# Reshaping a nanobody against a Carboxydocella anti-anti-sigma factor

The starting design was a 120-residue nanobody set against an anti-anti-sigma factor from Carboxydocella. All structures and outcomes here were computed, and none was measured at the bench.

Target sequence: MLQVEKERLGERALIKISGALDLGTADAFKQQLVPLLLGETEVVFNFCGVKFIDSTGMGAVLDFLEELTLLGVTVTGWEIGPTLFEILQLLGMVVPAENGWVLKATDKEIPLALVCRDQ

Starting nanobody: QVQLQESGGGLVQAGGSLRLSCAASGSTPIFIASGWYRQAPGKQRELLASIRSDGTTKYADSVKDRFTISRDNAKNTVYLQINSLKPEDTAVYYCNSLYLNSNGYLSTYWGQGTQVTVSS

Backbone model:
Amino acid sequence: MLQVEKERLGERALIKISGALDLGTADAFKQQLVPLLLGETEVVFNFCGVKFIDSTGMGAVLDFLEELTLLGVTVTGWEIGPTLFEILQLLGMVVPAENGWVLKATDKEIPLALVCRDQ
Amino acid sequence: QVQLQESGGGLVQAGGSLRLSCAASGSTPIFIASGWYRQAPGKQRELLASIRSDGTTKYADSVKDRFTISRDNAKNTVYLQINSLKPEDTAVYYCNSLYLNSNGYLSTYWGQGTQVTVSS
């Protein structure tokens, strides 16, 4: 089951995603996000509640990051849990930067705002 | 359920070499990637080297010319050859491996660690 919530983070939106990112939820992920992003210009994504992910779910997130430019939305940061951090690091998608870590999922580098503690 | 067992650590003189092994056991899902990390006392754990199922490898700059990661697919074992060892390489070395489980989810598994101590 995938859950997506929006909260106000000052002038930005915080989009919280929890549950499973997989073949069964990949389309729902995109479908739930588009309406929440209408009218937003800057967002932070929080994946701390994602406990399960497969290759289809990972691909859906990465593809959607490319689509955000067409929606006029800038992702200003990521908040991810230790399991997702380890997966991305082992895949070469999270790399060190001058002031912490960045996600190198596409042609863009997105700062990692927080590595969440285990819950 | 995957369990990882590191071995090959120990005490070694500066300039020496060790070969660390990370053997996977239990239910054997599909291997995706593995990495060797180390953690010295009072420091954060750092990724040293990674290998993907297609054979692609990456290395931290600090170890790039001295360490080599490899995998024996038939034995489900990942190796780290550590050469030209220096006292600053003293740490507990850990493997972490990424698998695609039978339920379709990606999971990481850690080993227990193996101590490497380099004397001057």

Numbering runs sequentially along each chain and follows no antibody scheme. CDR3 lay against the target's loops, where its Y105 hydrogen-bonded to target D22 and its L106 paired backbone to backbone with target I53. A target helix supplied the other half of the site. Its nonpolar I87, L90 and L91 met binder residues including A33 and L98, its Q89 met framework Y37 and L47, and its E86 formed hydrogen bonds with binder N96, T108 and W110.

Every replacement below was made in the nanobody, on the best design up to that point, called the parent sequence.

## 1. N96->S + L106->A

In CDR3, N96 bonded to target E86, while L106 rested on target I53, D54 and I87. The prediction placed this mutant below the parent sequence, with no reliable pose. Shortening both side chains may have cost polar and nonpolar contact together.

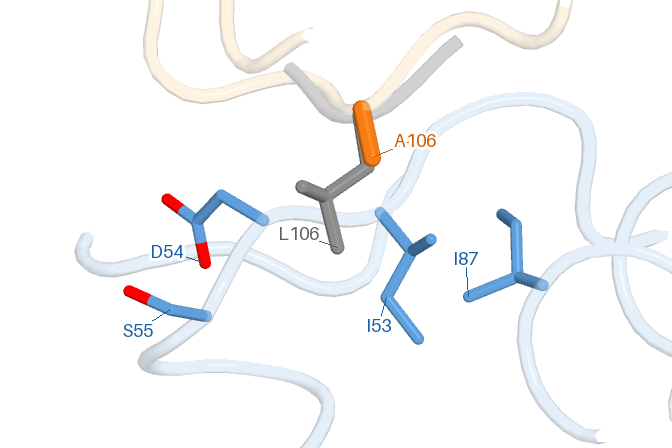
L106->A overlaid on the parent pose near target I53, D54, S55 and I87, with the old side chain gray, the new one orange and target residues blue. Only one of the repeated predictions is pictured each time, with dashes for its possible hydrogen bonds; the text counts only contacts that most of the models share.

## 2. A33->K + S34->V + L106->M

CDR1's A33 sat against target L90, S34 grazed it, and binder L106 lay between target I53 and I87. Predicted binding worsened, and the docking became uncertain. A long, charged lysine might suit the leucine surface poorly, though any of the three could have been responsible.

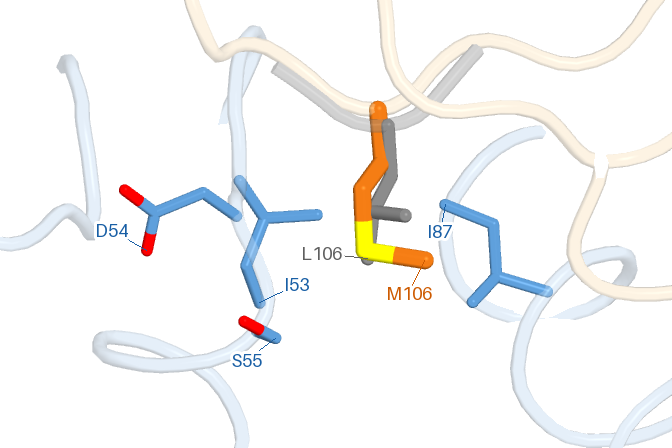
L106->M overlaid on the parent pose, with target I53, D54, S55 and I87.

## 3. Y105->T + L106->N

These CDR3 neighbours together covered target D22, F52, I53, D54 and I87. The mutant's modelled binding trailed that of the parent sequence, and no convincing complex emerged. Small polar side chains probably could not replace the surface buried by a ring and a leucine.

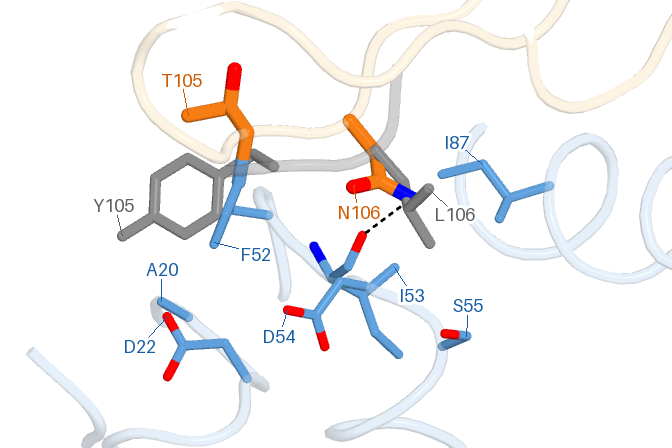
Y105->T + L106->N beside target D22, F52, I53, D54 and I87.

## 4. I32->F + G35->T

In CDR1, I32 brushed target L91 and G35 brushed target L90. The computed interface was plausibly less stable. Its geometry was unresolved, so crowding by the two larger side chains is only a guess.

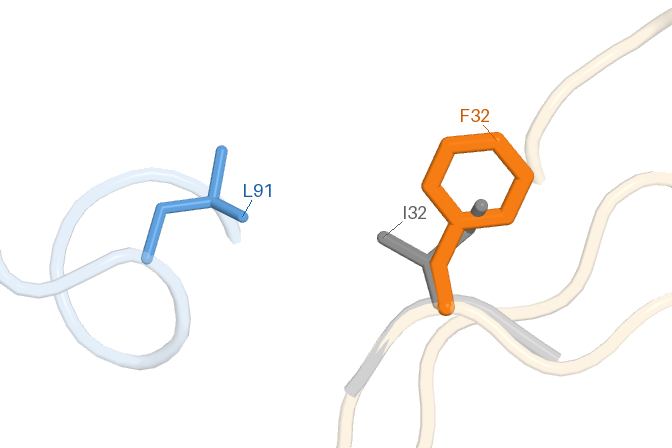
I32->F overlaid on the parent pose near target L91.

## 5. I32->T + S34->K

Binder I32 and S34 made glancing contact with target L91 and L90, respectively. This mutant ranked below the parent sequence in the prediction and could not be placed with confidence. Added polarity near two leucines, or a disturbed CDR1, might account for that.

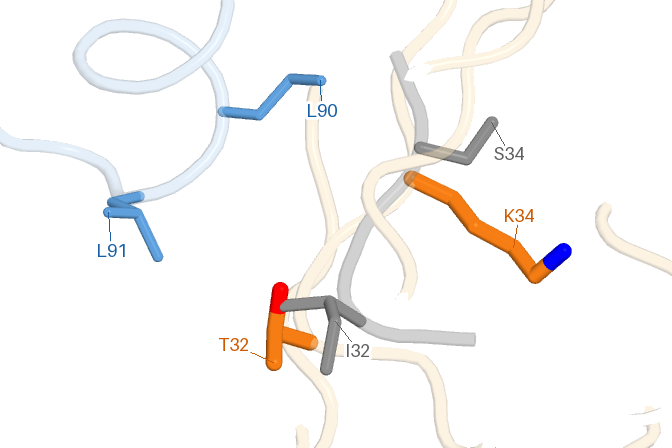
S34->K + I32->T with target L90 and L91.

## 6. S34->T + L106->F

Binder S34 skimmed target L90, and L106 leaned on target I53, D54 and I87. Predicted binding improved, and this mutant became the parent sequence.

F106 kept those neighbours and the backbone bond to target I53, while T34 stayed marginal. Elsewhere, binder L98 gained contact with target L90, and binder R52 bonded to the backbone of target L91. The broader ring plausibly filled the space between loop and helix more fully, although threonine may have helped by stiffening its own strand.

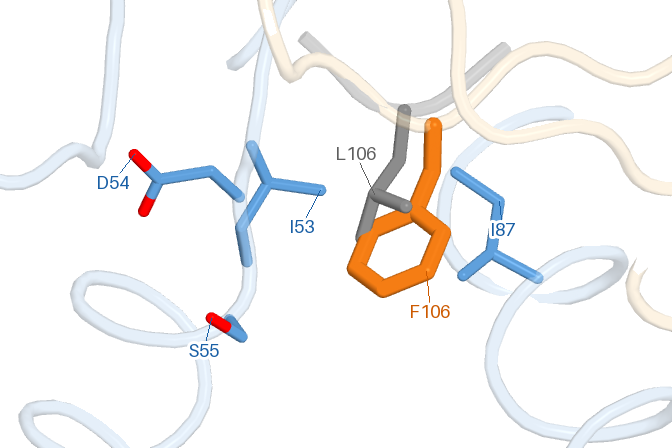
L106->F among target I53, D54, S55 and I87.

## 7. G35->Q + N96->S + L98->I

Binder L98 now nestled against target I87, L90 and L91, whereas G35 only grazed target L90, and N96 target E86 and L90. Predicted binding fell far behind the parent sequence, leaving no dependable pose. Isoleucine's earlier branching may have spoiled the fit, or glutamine may have lacked room.

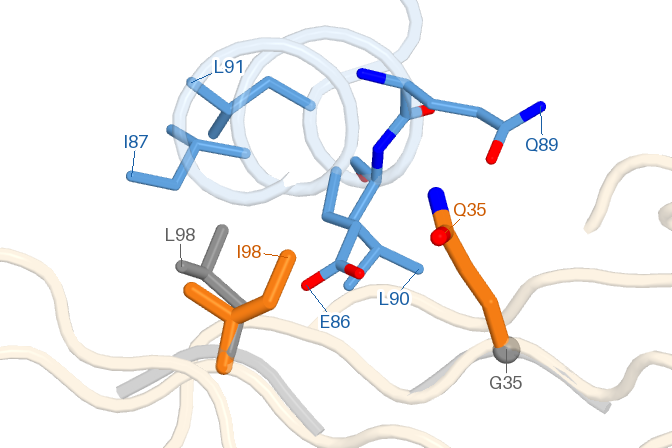
L98->I + G35->Q overlaid on the parent pose, with target E86, I87, Q89, L90 and L91.

## 8. R52->L + S107->Q

CDR2's R52 hydrogen-bonded to the backbone of target L91, and CDR3's S107 had no consistent partner. The modelled interface was plausibly much more stable, and both replacements were carried forward.

Binder L52 merely brushed target L90, and Q107 made no lasting contact, so the contacts do not explain the size of the gain. Perhaps keeping a charged arginine beside the target's leucines had cost more than its hydrogen bond returned.

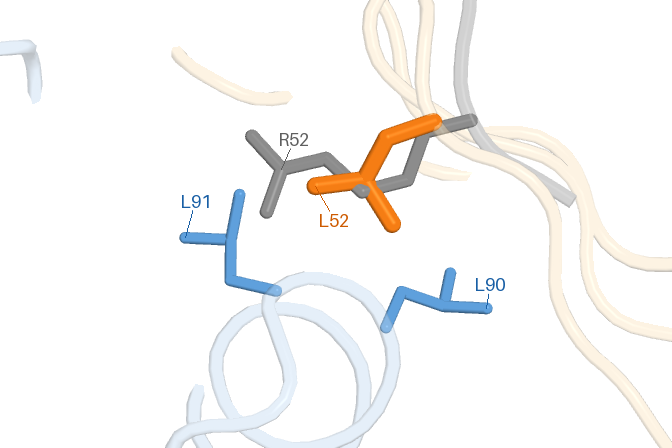
Binder R52->L next to target L90 and L91.

## 9. N96->T + G104->L

Both CDR3 residues were peripheral, N96 near target E86 and L90, and G104 near target D54 and S55. The calculation put this mutant below the parent sequence. T96 retained only a light touch on target L90, and L104 on target D54. Leucine added no real packing and may have restricted a turn that favored glycine.

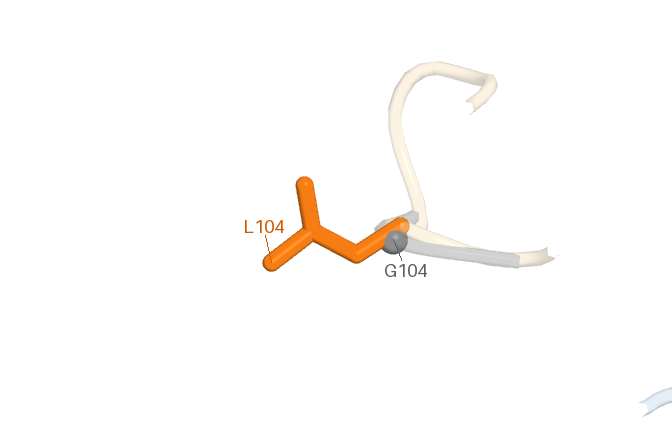
G104->L, with no target residue close enough to be drawn.

## 10. T34->S + L98->I + F106->I

Binder T34 skimmed target L90, and L98 covered target I87, L90 and L91. F106 by now reached target S55 and M58 as well as I53, D54 and I87. Expected binding worsened sharply, without a trustworthy pose. Both isoleucines preserved hydrophobicity, which suggests that shape mattered too.

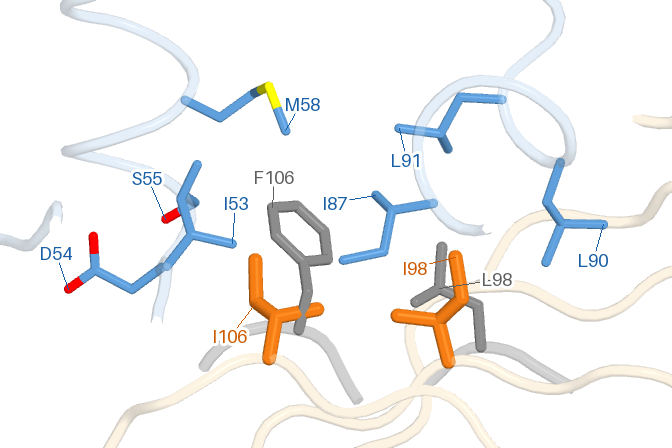
F106->I + L98->I with target I53, M58, I87, L90 and L91.

## 11. G35->P + Y105->I

Binder G35 scarcely met target L90, while Y105 bonded to target D22 and lay across F52, I53 and D54. Computed binding lagged far behind the parent sequence, and the orientation was uncertain. Isoleucine offers neither ring nor hydroxyl, and proline could also have distorted the strand.

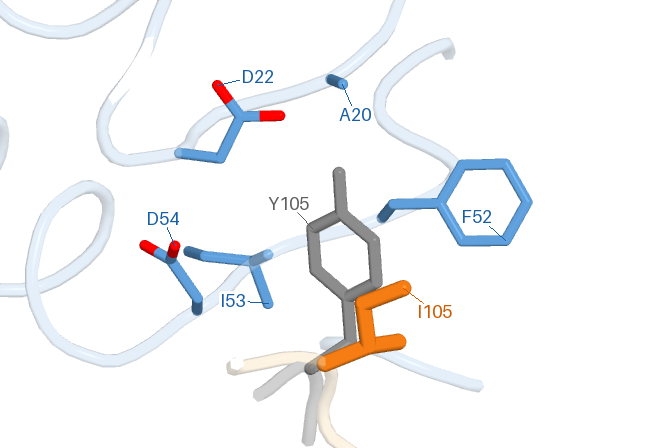
Y105->I overlaid on the parent pose near target A20, D22, F52, I53 and D54.

## 12. T28->S + N101->D + N103->R

Neither T28 in CDR1 nor the two CDR3 asparagines touched the target consistently. The predicted interface was plausibly more stable, and all three replacements entered the parent sequence. Only R103 reached the target, lightly touching its F52. That explains little, though the new charges might have steadied CDR3, or arginine might have complemented target D22 and D54 at a distance.

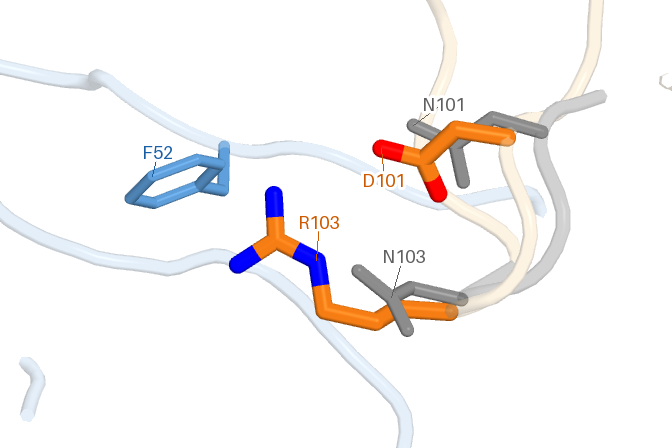
N103->R + N101->D with target F52.

## 13. T34->S + F106->L

This mutant restored two starting residues, where T34 grazed target L90 and F106 contacted target I53, D54, S55, M58 and I87. The prediction placed it far below the parent sequence.

L106 kept the backbone bond but lost target S55 and M58, and binder L98 lost its packing against target L90. This mirrored mutant 6 and pointed to the ring's reach, although positions 34 and 106 again changed together.

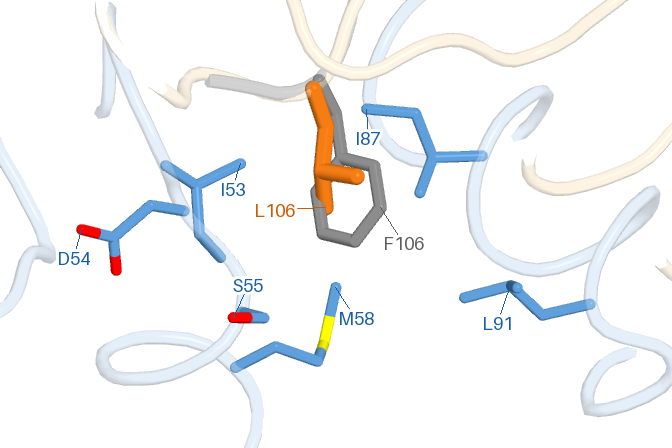
F106->L among target I53, D54, S55, M58, I87 and L91.

## 14. A33->P + G35->N + F106->I

Binder A33 and G35 both lightly touched target L90, while F106 bridged the target's I53 loop and helical M58 and I87. Modelled binding deteriorated greatly, and no clear arrangement was found. Loss of the ring, strain in CDR1, or both could have been the cause.

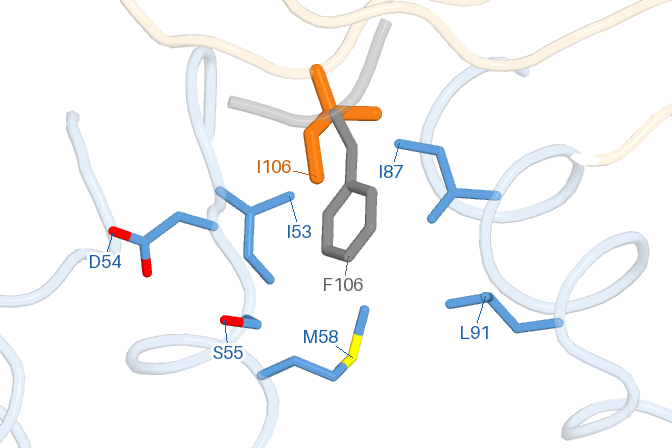
F106->I overlaid on the parent pose beside target I53, D54, S55, M58 and I87.

## 15. L52->F + Y105->L + F106->E

Binder L52 brushed target L90, Y105 bonded to target D22, and F106 lay against target I53, D54, S55, M58 and I87. Predicted binding fell far short of the parent sequence, with no credible docking. Both CDR3 rings were gone, and glutamate would probably sit badly among nonpolar residues beside the target's acidic D54.

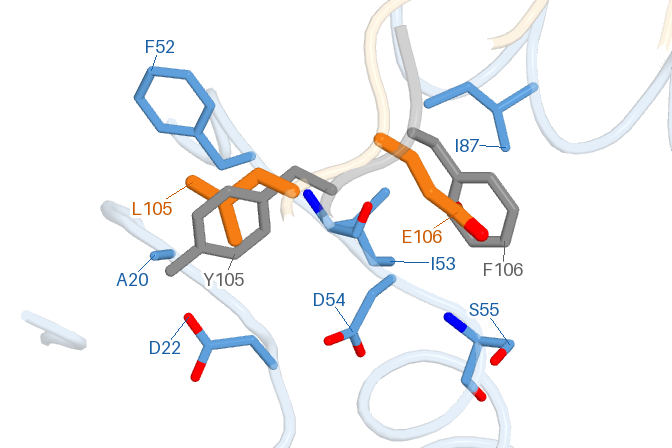
F106->E + Y105->L with target D22, F52, I53, D54 and I87.

## 16. G104->Y + Y105->L

Binder G104 just reached target D54, while Y105 engaged target D22, F52, I53 and D54. The computed interface was plausibly much less stable. L105 lost the bond to D22 and only skimmed the other three, and Y104 merely grazed target D54 and S55. A tyrosine one position earlier apparently could not stand in for Y105.

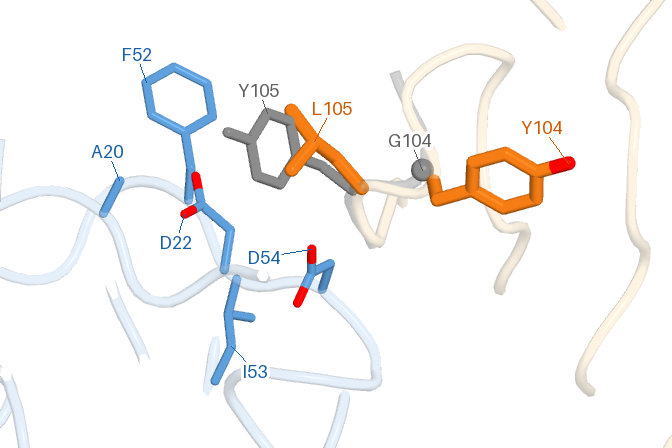
Y105->L + G104->Y near target A20, D22, F52, I53 and D54.

## 17. G35->Q + N96->L + T108->L

Binder T108 hydrogen-bonded to target E86, N96 lay at the edge of target E86 and L90, and G35 brushed that same leucine. This mutant was predicted to bind far less well than the parent sequence, and its pose was unreliable. Two leucines may have left the target's carboxylate short of polar partners.

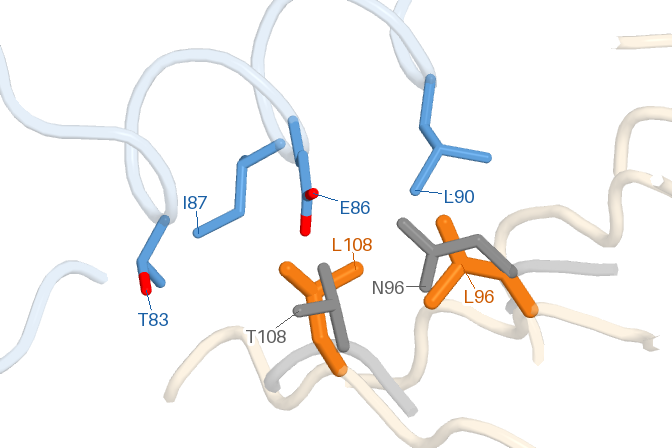
T108->L + N96->L with target T83, E86, I87 and L90.

## 18. L98->E + G104->I + T108->S

Binder L98 covered target I87, L90 and L91, G104 grazed target D54, and T108 bonded to target E86. Expected binding worsened greatly, with no well-defined complex. Since serine retains a hydroxyl, charge against the nonpolar patch seems a likelier cause, though losing the glycine could have contributed.

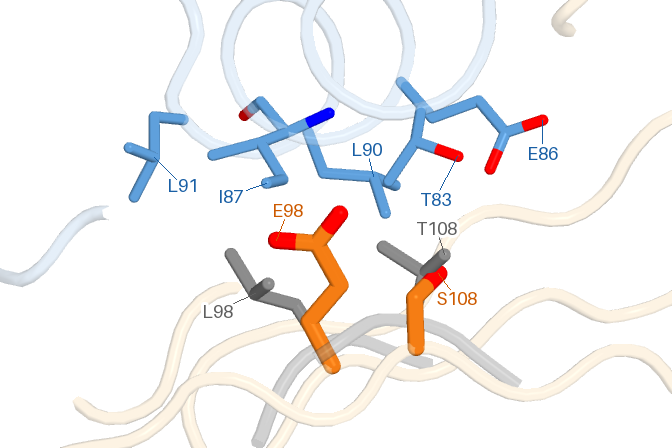
L98->E + T108->S overlaid on the parent pose near target T83, E86, I87, L90 and L91.

## The final design and what the target wants

Mutant 12 was the best overall, with a confidently modelled interface and predicted binding far above the start. It carried T28->S + S34->T + R52->L + N101->D + N103->R + L106->F + S107->Q.

Final nanobody: QVQLQESGGGLVQAGGSLRLSCAASGSSPIFIATGWYRQAPGKQRELLASILSDGTTKYADSVKDRFTISRDNAKNTVYLQINSLKPEDTAVYYCNSLYLDSRGYFQTYWGQGTQVTVSS

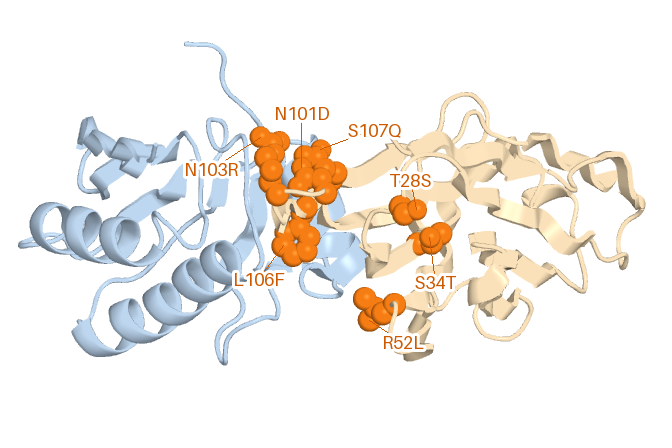
The whole final complex, with the target pale blue, the binder pale orange and side chains that differ from the start as orange spheres.

The predictions favor two adjacent aromatic residues in CDR3. Tyrosine at 105 bonds to target D22 and covers the target's F52 to D54 loop, while phenylalanine at 106 pairs with the backbone of target I53 and reaches M58 and I87. Along the helix, they favor leucine at binder 98 against target I87, L90 and L91, and hydrogen-bond donors at T108 and W110 for target E86. Binder Y37 and L47 hold target Q89, though they, like W110, were never varied.

No replacement was tested alone, so these preferences remain inferences. The predictions argue against smaller or nonaromatic side chains at binder 105 and 106, charge or beta-branching at 98, nonpolar replacements facing target E86, and giving up the binder's glycines at 35 and 104.